# Sequential Edits to an 87-Residue Minibinder Against a Ribosome Recycling Factor Domain-Containing Protein

## Sequences and site

Target, ribosome recycling factor domain-containing protein (bacterial): MVSNEVIKKTQEDFTKAMNFLNNDLKSLRTNRVTSDYLKHLKVDVYGVNTPIEQIASFSLLEPRTIVIEPWDKNVLKEIERTVAAANLGVSLSVKENRAYAAFPPLSEETRKHLLKILKEKLESASHSLRTVRDKTRSQIVEEEKNKKISQDEKFRLFEELNKLTSEKEAEIVAIGQRKGREITIV

Starting binder, a minibinder of 87 residues: GDFSDGSYERFVKRLLKRILEVLREENEEEAEAFQKLFEDRISIVFIFDDDEDTFEEAMDIMEEEAKYFGIEDIFEDAFRELRRELR

Folding the sequences together gives this model.
């Protein structure tokens, strides 16, 4: 009843905070590259500006090289020109019918900056969890004070609240460690 | 700071241990909850850095969690005792 609704609402709010964190981290660049950096670039193909993803396939040659293979070799030169003009700092080479876009590793200074931003995002998510926890605890205290739940039920709800909060905090730590490794790995 | 070994995280963990020694005598389940919640929060604080700024943040967190659990006196006593031992 009342205890079930309070915990259910808390779980929903925790889920919202975790979803926000995961979405927020998608914008944080890492040392692992994806085709998302290149696939939206538009190439002049016979007078029509066309995104590269429509005229080529992408694959990753670990650790930081994106391979672009157009299905029409006649557009390879224009792809090369377009990627070079984008000023992404990539090294381009061509072999057979493939362009190899090698991204340089993040500089030490850039990695430190990104790790600081990552920490700030993790702390913001942890703060959101704590705000929810503190609100829920206050509601539980008020219900016991108003005699809607017993003292024993209040302590049981505190234990459950603490477990749920700890589970989400541990998830934040795991997310941060994984993302941090992606920023620092060569 | 006052720490010759240069690890603020180690000092914070030693302080946690002292708090738990007292708290476990009073309530084992509360001690376990305090430990888990605090350890996870300071893991975020020290995730990439271990310096005076992260120490200040961790101590603010410990004071806040001590208040949440109603154990401010235990925290203050443990902190005072541990600082005395390091002189």
């Amino acid at each position: 009843m009342v205890s079930n609704e309070v915990i259910k609402k808390t779980q929903e709010d925790f889920t919202k905070a975790m979803n926000f964190l995961n979405n927020d981290l998608k914008s944080l660049r890492t040392n692992r590259v994806t085709s998302d950096y290149l696939k939206h670039l538009k190439v002049d193909v016979y007078g029509v500006n066309t995104p590269i993803e429509q005229i080529a396939s992408f694959s990753l040659l670990e650790p930081r090289t994106i391979v672009i293979e157009p299905w029409d070799k006649n557009v390879l030169k224009e792809i090369e020109r377009t990627v070079a003009a984008a000023n992404l700092g990539v090294s381009l080479s061509v072999k057979e019918n493939r362009a190899y876009a090698a991204f340089p590793p993040l500089s030490e200074e850039t990695r430190k900056h990104l790790l600081k931003i990552l920490k700030e995002k993790l702390e913001s998510a942890s703060h959101s969890l704590r705000t929810v926890r503190d609100k829920t605890r206050s509601q539980i205290v008020e219900e016991e004070k108003n005699k809607k739940i017993s003292q024993d039920e209040k302590f049981r709800l505190f234990e459950e609240l603490n477990k749920l909060t700890s589970e989400k905090e541990a998830e934040i730590v795991a997310i941060g460690q994984r993302k941090g490794r992606e920023i620092t790995i060569v | 700071g006052d720490f010759s070994d240069g690890s603020y995280e180690r000092f914070v963990k030693r302080l946690l241990k002292r708090i738990l020694e007292v708290l476990r005598e009073e309530n084992e389940e509360e001690a376990e909850a305090f430990q888990k919640l605090f350890e996870d929060r300071i893991s975020i604080v020290f995730i990439f850095d271990d310096d005076e700024d992260t120490f200040e943040e961790a101590m603010d967190i410990m004071e806040e969690e001590a208040k949440y659990f109603g154990i401010e006196d235990i925290f203050e006593d443990a902190f005072r005792e541990l600082r005395r031992e390091l002189r």

Ribosome recycling factors help release ribosomes after translation ends. The site lay on helical residues from two stretches of the target, Leu115 to Arg137 and Glu159 to Gly180. It combined a greasy patch (Leu122, Ile172, Val173) with charged residues, including Lys119, Glu123, Arg130, Arg133 and Glu169.

The starting binder met this surface with its second helix, the loop after it, and its third helix. From helix 2, Leu37 lay against target Asn162, Thr165 and Ser166, Asp40 hydrogen-bonded to Ser166, and Ile44 sat in the greasy patch. In the loop, Ile47 touched Gly176 and Gln177, while Phe48 covered Leu115, Leu118, Lys119 and Gly180. On helix 3, Glu57, Glu64 and Glu65 formed salt bridges with Lys119, Arg130 and Arg133 respectively.

The structures, and every effect on binding described here, were computed by a structure prediction model, not measured; whether any of these designs really binds is unknown. Each round was compared with the baseline, the best design so far, and an edit was carried forward only if it was predicted to improve on it.

## Round 1: Val45Ala

Val45Ala, near the end of helix 2, left predicted affinity about the same, and the baseline stood. Val45 met the target through a backbone hydrogen bond to Lys119, and Ala45 kept it. Because that bond does not depend on the side chain, trimming the side chain probably mattered little.

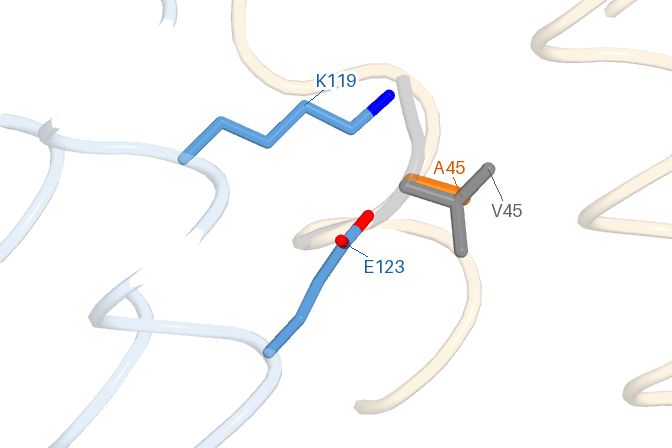
Close-up of Val45Ala, with the old side chain in gray, the new one in orange and target residues Lys119 and Glu123 in blue. Here and below, any dashes link polar atoms that lie close in one sampled model; a bond that most other predictions lack is treated as absent in the text.

## Round 2: Phe48Met

Phe48Met, in the loop after helix 2, was predicted to bind worse and was not kept. Phe48 had touched Leu115, Leu118, Lys119 and Gly180; Met48 kept only Leu115. Nearby, Asp40 lost its hydrogen bond to Ser166. A long, flexible side chain held by so little contact may have been a poor exchange for a rigid aromatic ring.

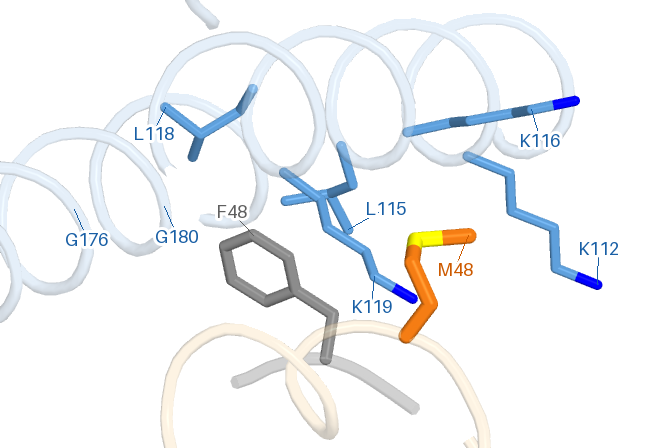
Close-up of Phe48Met beside target residues Leu115, Leu118, Lys119 and Gly180.

## Round 3: Val45Glu

With Val45Glu, predicted affinity was essentially unchanged, so the baseline remained. The backbone hydrogen bond to Lys119 survived again. The new acid lay close to target Glu123, a like charge, but the binder's Thr54 gained a hydrogen bond to Lys119 and Ile47 reached Leu122. These gains may have offset the repulsion.

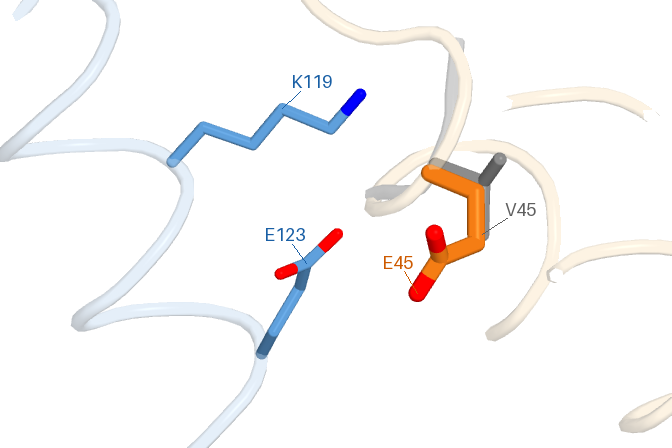
Close-up of Val45Glu near target residues Lys119 and Glu123.

## Round 4: Glu57Asn

Glu57Asn, on helix 3, made no clear difference to predicted affinity and was set aside. Glu57 had paired with target Lys119 while sitting near the like-charged Glu123. Asn57 gave up the salt bridge and made only slight contact with Glu123. The binder's Asp49 formed a salt bridge with Lys119 instead, which may have made up for the loss.

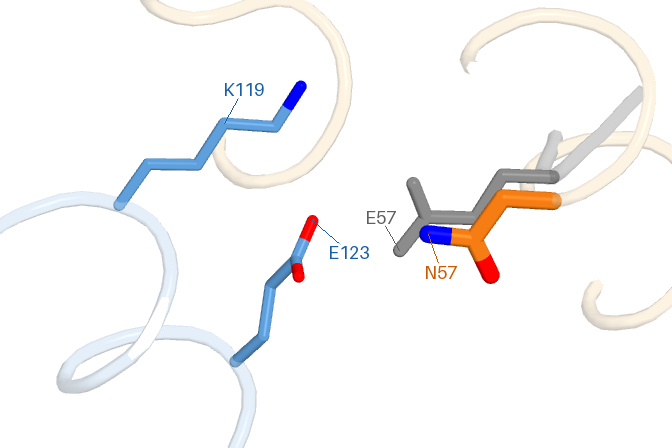
Close-up of Glu57Asn near target residues Lys119 and Glu123.

## Round 5: Phe48Ala

Phe48Ala came out level with the baseline in predicted affinity and was not carried forward. Ala48 touched only Leu115 and Lys116, and Asp40 again lost its hydrogen bond to Ser166. Ile47 did gain Leu118, which may have covered part of the space the ring left. The ring's contacts therefore did not appear essential to the prediction.

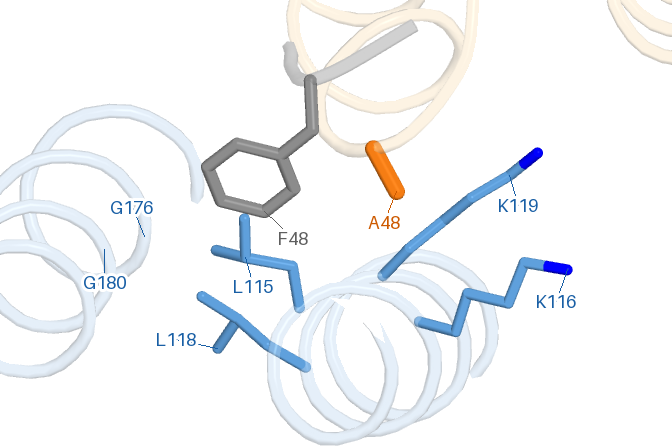
Close-up of Phe48Ala with target residues Leu115, Lys116, Leu118 and Lys119.

## Round 6: Phe69Tyr

Phe69Tyr, on helix 3, was a poorer predicted binder, and the baseline was retained. Both rings made only marginal contact with target Asn162. The one recorded loss was the contact between the binder's Leu37 and that same Asn162. This is thin evidence, and the contacts do not really explain the decline.

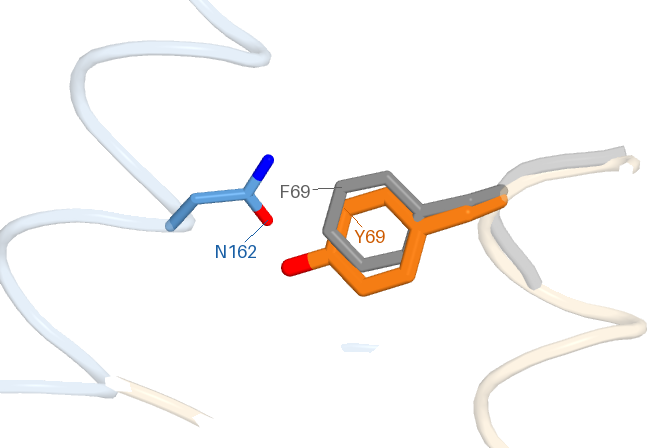
Close-up of Phe69Tyr near target residue Asn162.

## Round 7: Ile44Tyr

Predicted affinity fell sharply with Ile44Tyr, on helix 2, and the edit was dropped. Ile44 had lain against Leu122, Glu123, Ile172 and Val173. Tyr44 still touched all of these but Glu123, while the neighboring Ile47 lost Gly176. The larger, more polar side chain was probably a poor match for a patch that suited a compact, greasy one.

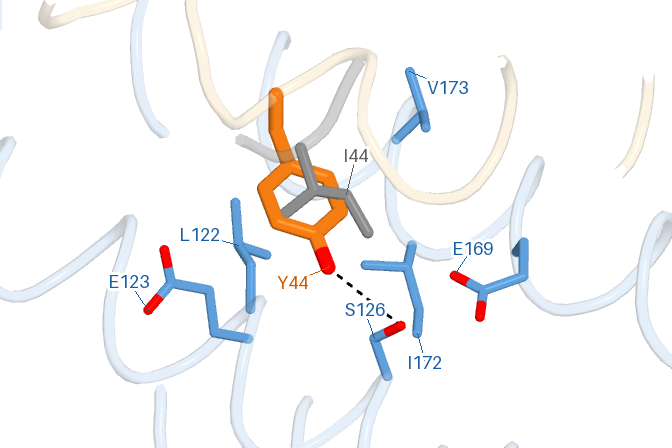
Close-up of Ile44Tyr against target residues Leu122, Glu123, Ile172 and Val173.

## Round 8: Ile44Tyr + Phe48Met

The pair Ile44Tyr + Phe48Met was predicted to bind far worse than the baseline, which stayed in place. Tyr44 touched Leu122 and Glu123 and hydrogen-bonded to Ser126, but no longer reached Ile172 or Val173. Met48 kept only Leu115, and Ile47 lost both Gly176 and Gln177. Each edit had already scored below the baseline alone, Ile44Tyr by a large margin, so the new hydrogen bond evidently did not rescue the pair.

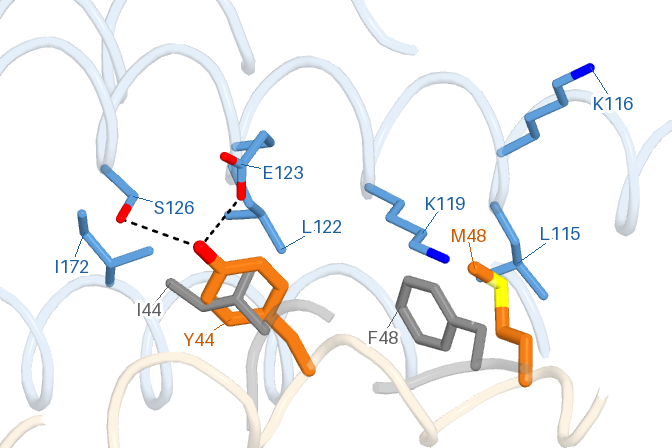
Close-up of Ile44Tyr + Phe48Met with target residues Leu115, Leu122, Glu123, Ser126 and Ile172.

## Round 9: Leu37Lys

Leu37Lys, in the middle of helix 2, was predicted to bind worse and was rejected. Leu37 had touched Asn162, Thr165 and Ser166, whereas Lys37 had no lasting contact with the target. The whole binder also shifted, costing Ala33 its contact with Asn162 and bringing the binder's Lys36 near the like-charged Arg133. A charged side chain was probably unsuited to the place of a greasy one.

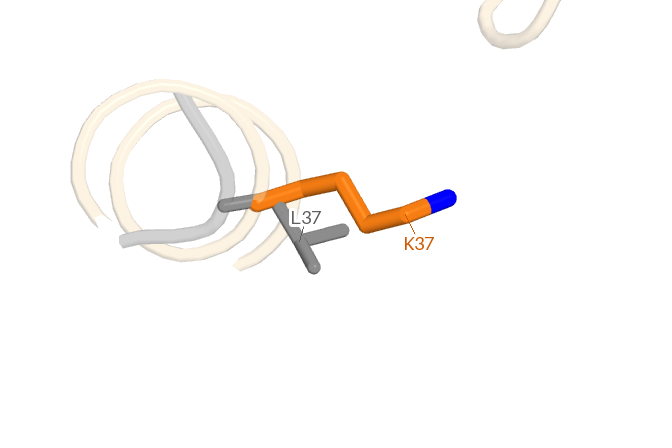
Close-up of Leu37Lys, with the old binder laid onto the new pose and no target residue close enough to be drawn.

## Round 10: Ser43Ala + Phe48Tyr

Ser43Ala + Phe48Tyr brought no real change in predicted affinity, so neither edit was adopted. Ala43 still lay against target Val173. Tyr48 kept all of Phe48's contacts and added a side-chain hydrogen bond to the backbone of Gly176, while Ile44 lost its contact with Glu123. The added polar bond brought no visible benefit, though the pairing could hide small opposing effects.

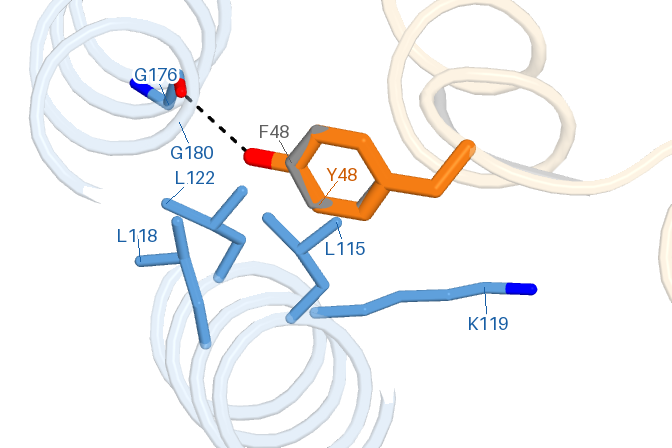
Close-up of Phe48Tyr with target residues Leu115, Leu118, Lys119, Gly176 and Gly180.

## Round 11: Asp40Ala

Asp40Ala, on helix 2, was predicted to bind better than the baseline and was carried forward. Asp40 had hydrogen-bonded to Ser166 and touched Glu169 and Ala170; Ala40 kept only Glu169. Tyr68 of the binder gained a hydrogen bond to Asn162. Removing an acid that lay against the acidic Glu169 may have outweighed the lost hydrogen bond.

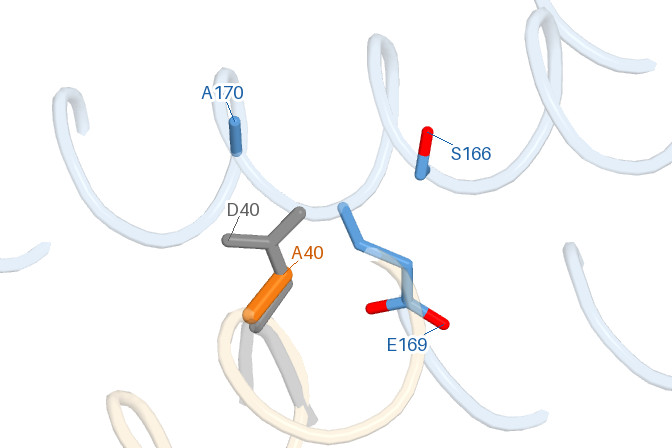
Close-up of Asp40Ala with target residues Ser166, Glu169 and Ala170.

## Round 12: Ser43Ala + Ile44Arg

Tried on the new baseline, Ser43Ala + Ile44Arg lowered predicted affinity and was not kept. Ala43 retained Val173. Arg44 formed a salt bridge with Glu123 but came near the like-charged Arg130 and lost Val173, and Val45 lost its backbone hydrogen bond to Lys119. Putting a charge in the greasy patch is a likely cause, though the round did not separate the two edits.

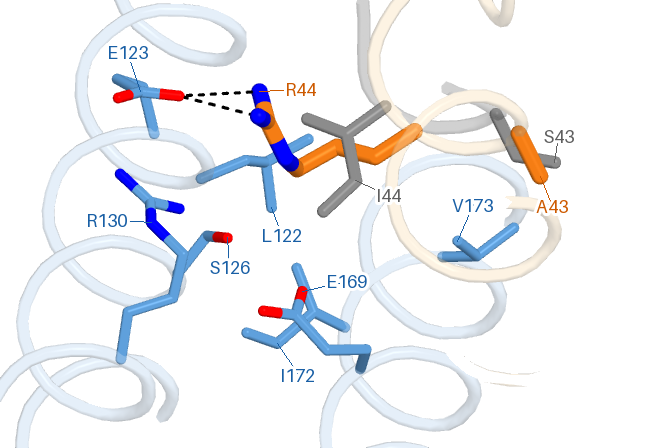
Close-up of Ser43Ala + Ile44Arg with target residues Leu122, Glu123, Arg130, Ile172 and Val173.

## Round 13: Glu64Asp

Glu64Asp, on helix 3, was roughly equal to the baseline in predicted affinity and was passed over. Glu64 had formed a salt bridge with target Arg130; the shorter Asp64 kept the charge but barely reached that residue. This one salt bridge probably contributed little to the prediction.

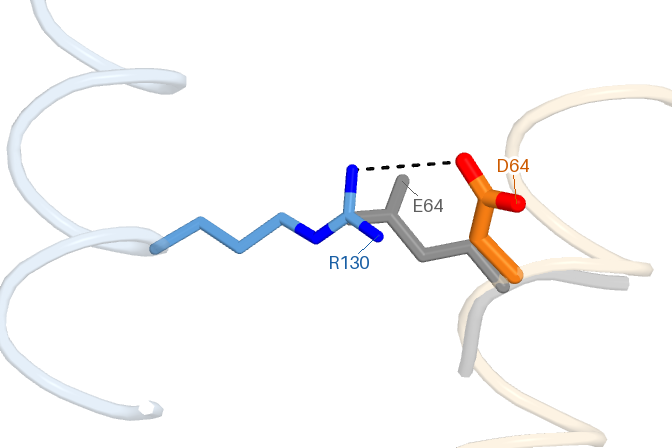
Close-up of Glu64Asp near target residue Arg130.

## Round 14: Arg41Asn

Arg41Asn, on helix 2, did not noticeably alter predicted affinity, and Arg41 stayed. Arg41 had lain against Arg130, with Arg133 also near, both of like charge. Asn41 removed that clash of charges and hydrogen-bonded to Ser126 and Arg130. Why this brought no gain is not clear from the contacts.

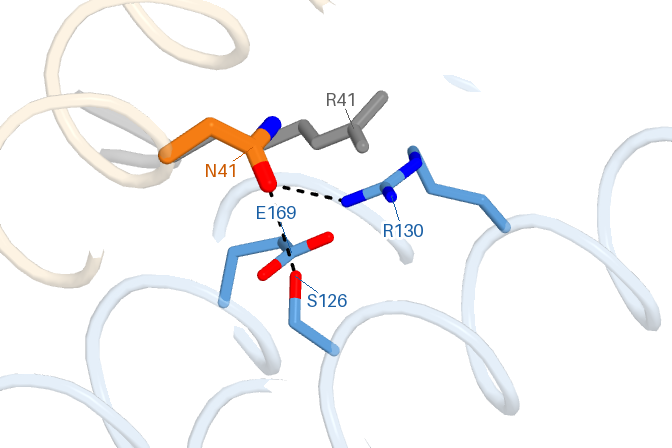
Close-up of Arg41Asn with target residues Ser126 and Arg130.

## Round 15: Ile47Met

Predicted affinity rose with Ile47Met, in the loop after helix 2, and the edit joined the baseline. Ile47 had touched Gly176 and Gln177. Met47 kept both and added Leu122 and Val173, although Tyr68 lost its hydrogen bond to Asn162. The longer greasy side chain probably helped by reaching more of the apolar surface.

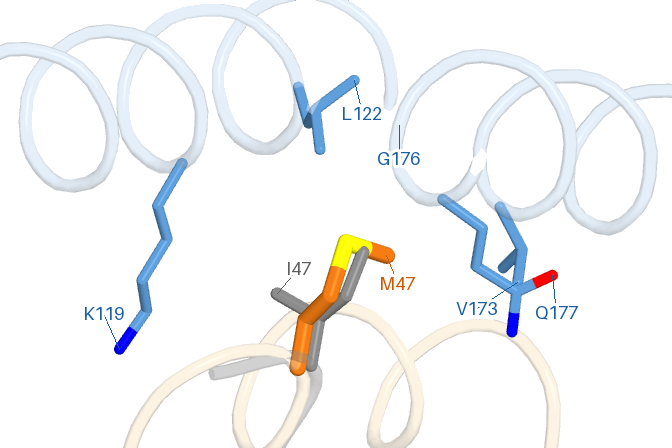
Close-up of Ile47Met with target residues Leu122, Val173, Gly176 and Gln177.

## Round 16: Leu37Ile + Ala66Thr

Leu37Ile + Ala66Thr was a better predicted binder than the baseline, and both edits were accepted. Ile37 touched the same residues as Leu37: Asn162, Thr165 and Ser166. On helix 3, neither Ala66 nor Thr66 had lasting contact with the target. The contacts do not explain the gain, and the credit cannot be divided between the two edits.

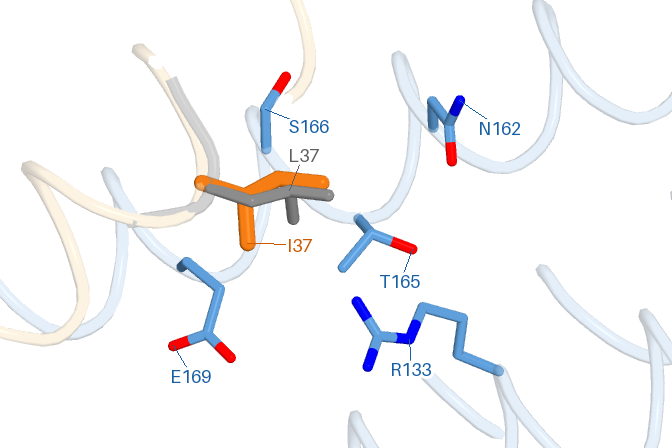
Close-up of Leu37Ile with target residues Asn162, Thr165 and Ser166.

## The final design

The best design overall carried Leu37Ile, Asp40Ala, Ile47Met and Ala66Thr, and was predicted to bind far better than the starting binder.

Final binder: GDFSDGSYERFVKRLLKRILEVLREENEEEAEAFQKIFEARISIVFMFDDDEDTFEEAMDIMEEETKYFGIEDIFEDAFRELRRELR

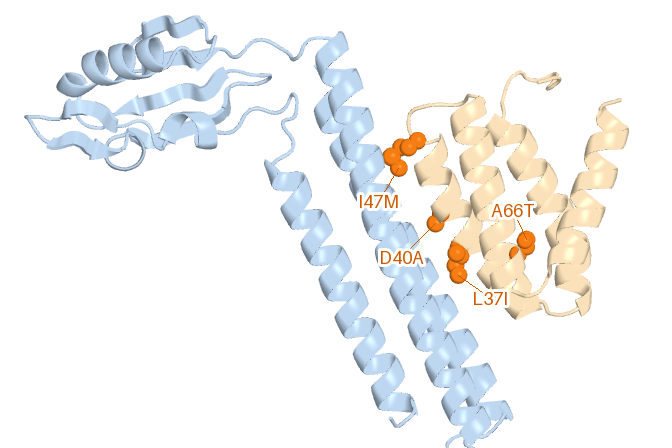
The whole final complex, with the target in pale blue, the binder in pale orange and the side chains that differ from the start as orange spheres.

## What this target wants from a binder

The predictions favor a greasy center on helix 2 and the loop after it. Position 44 carries much of the interface: it calls for a compact, apolar side chain such as Ile against Leu122, Ile172 and Val173. Tyr was strongly disfavored there, and Arg also did poorly, though only in a pair. Position 47 favors a longer apolar side chain, with Met preferred to Ile. Position 37 should stay apolar: Lys was disfavored, while Ile came with a gain that Ala66Thr may share.

At position 40, beside Glu169, a small neutral Ala is favored over Asp, even at the cost of a hydrogen bond. Position 48 is harder to read. Phe and Ala were predicted to be about equal, as was Tyr when paired with Ser43Ala, yet Met was worse, so contact count alone is a poor guide there. Phe69 is best left alone, since Tyr was disfavored for no clear reason.

Other positions are more forgiving. Position 45 accepted Ala and Glu, probably because its link to Lys119 runs through the backbone. Acids on helix 3 suit the basic residues Lys119, Arg130 and Arg133, but changes at 57 and 64 cost little, and Glu65 was never tested. Arg41 could become Asn without a clear effect. Overall, the predictions advise against placing charge or a bulky polar ring in the greasy patch, and against trusting a new hydrogen bond or salt bridge to pay for lost apolar fit.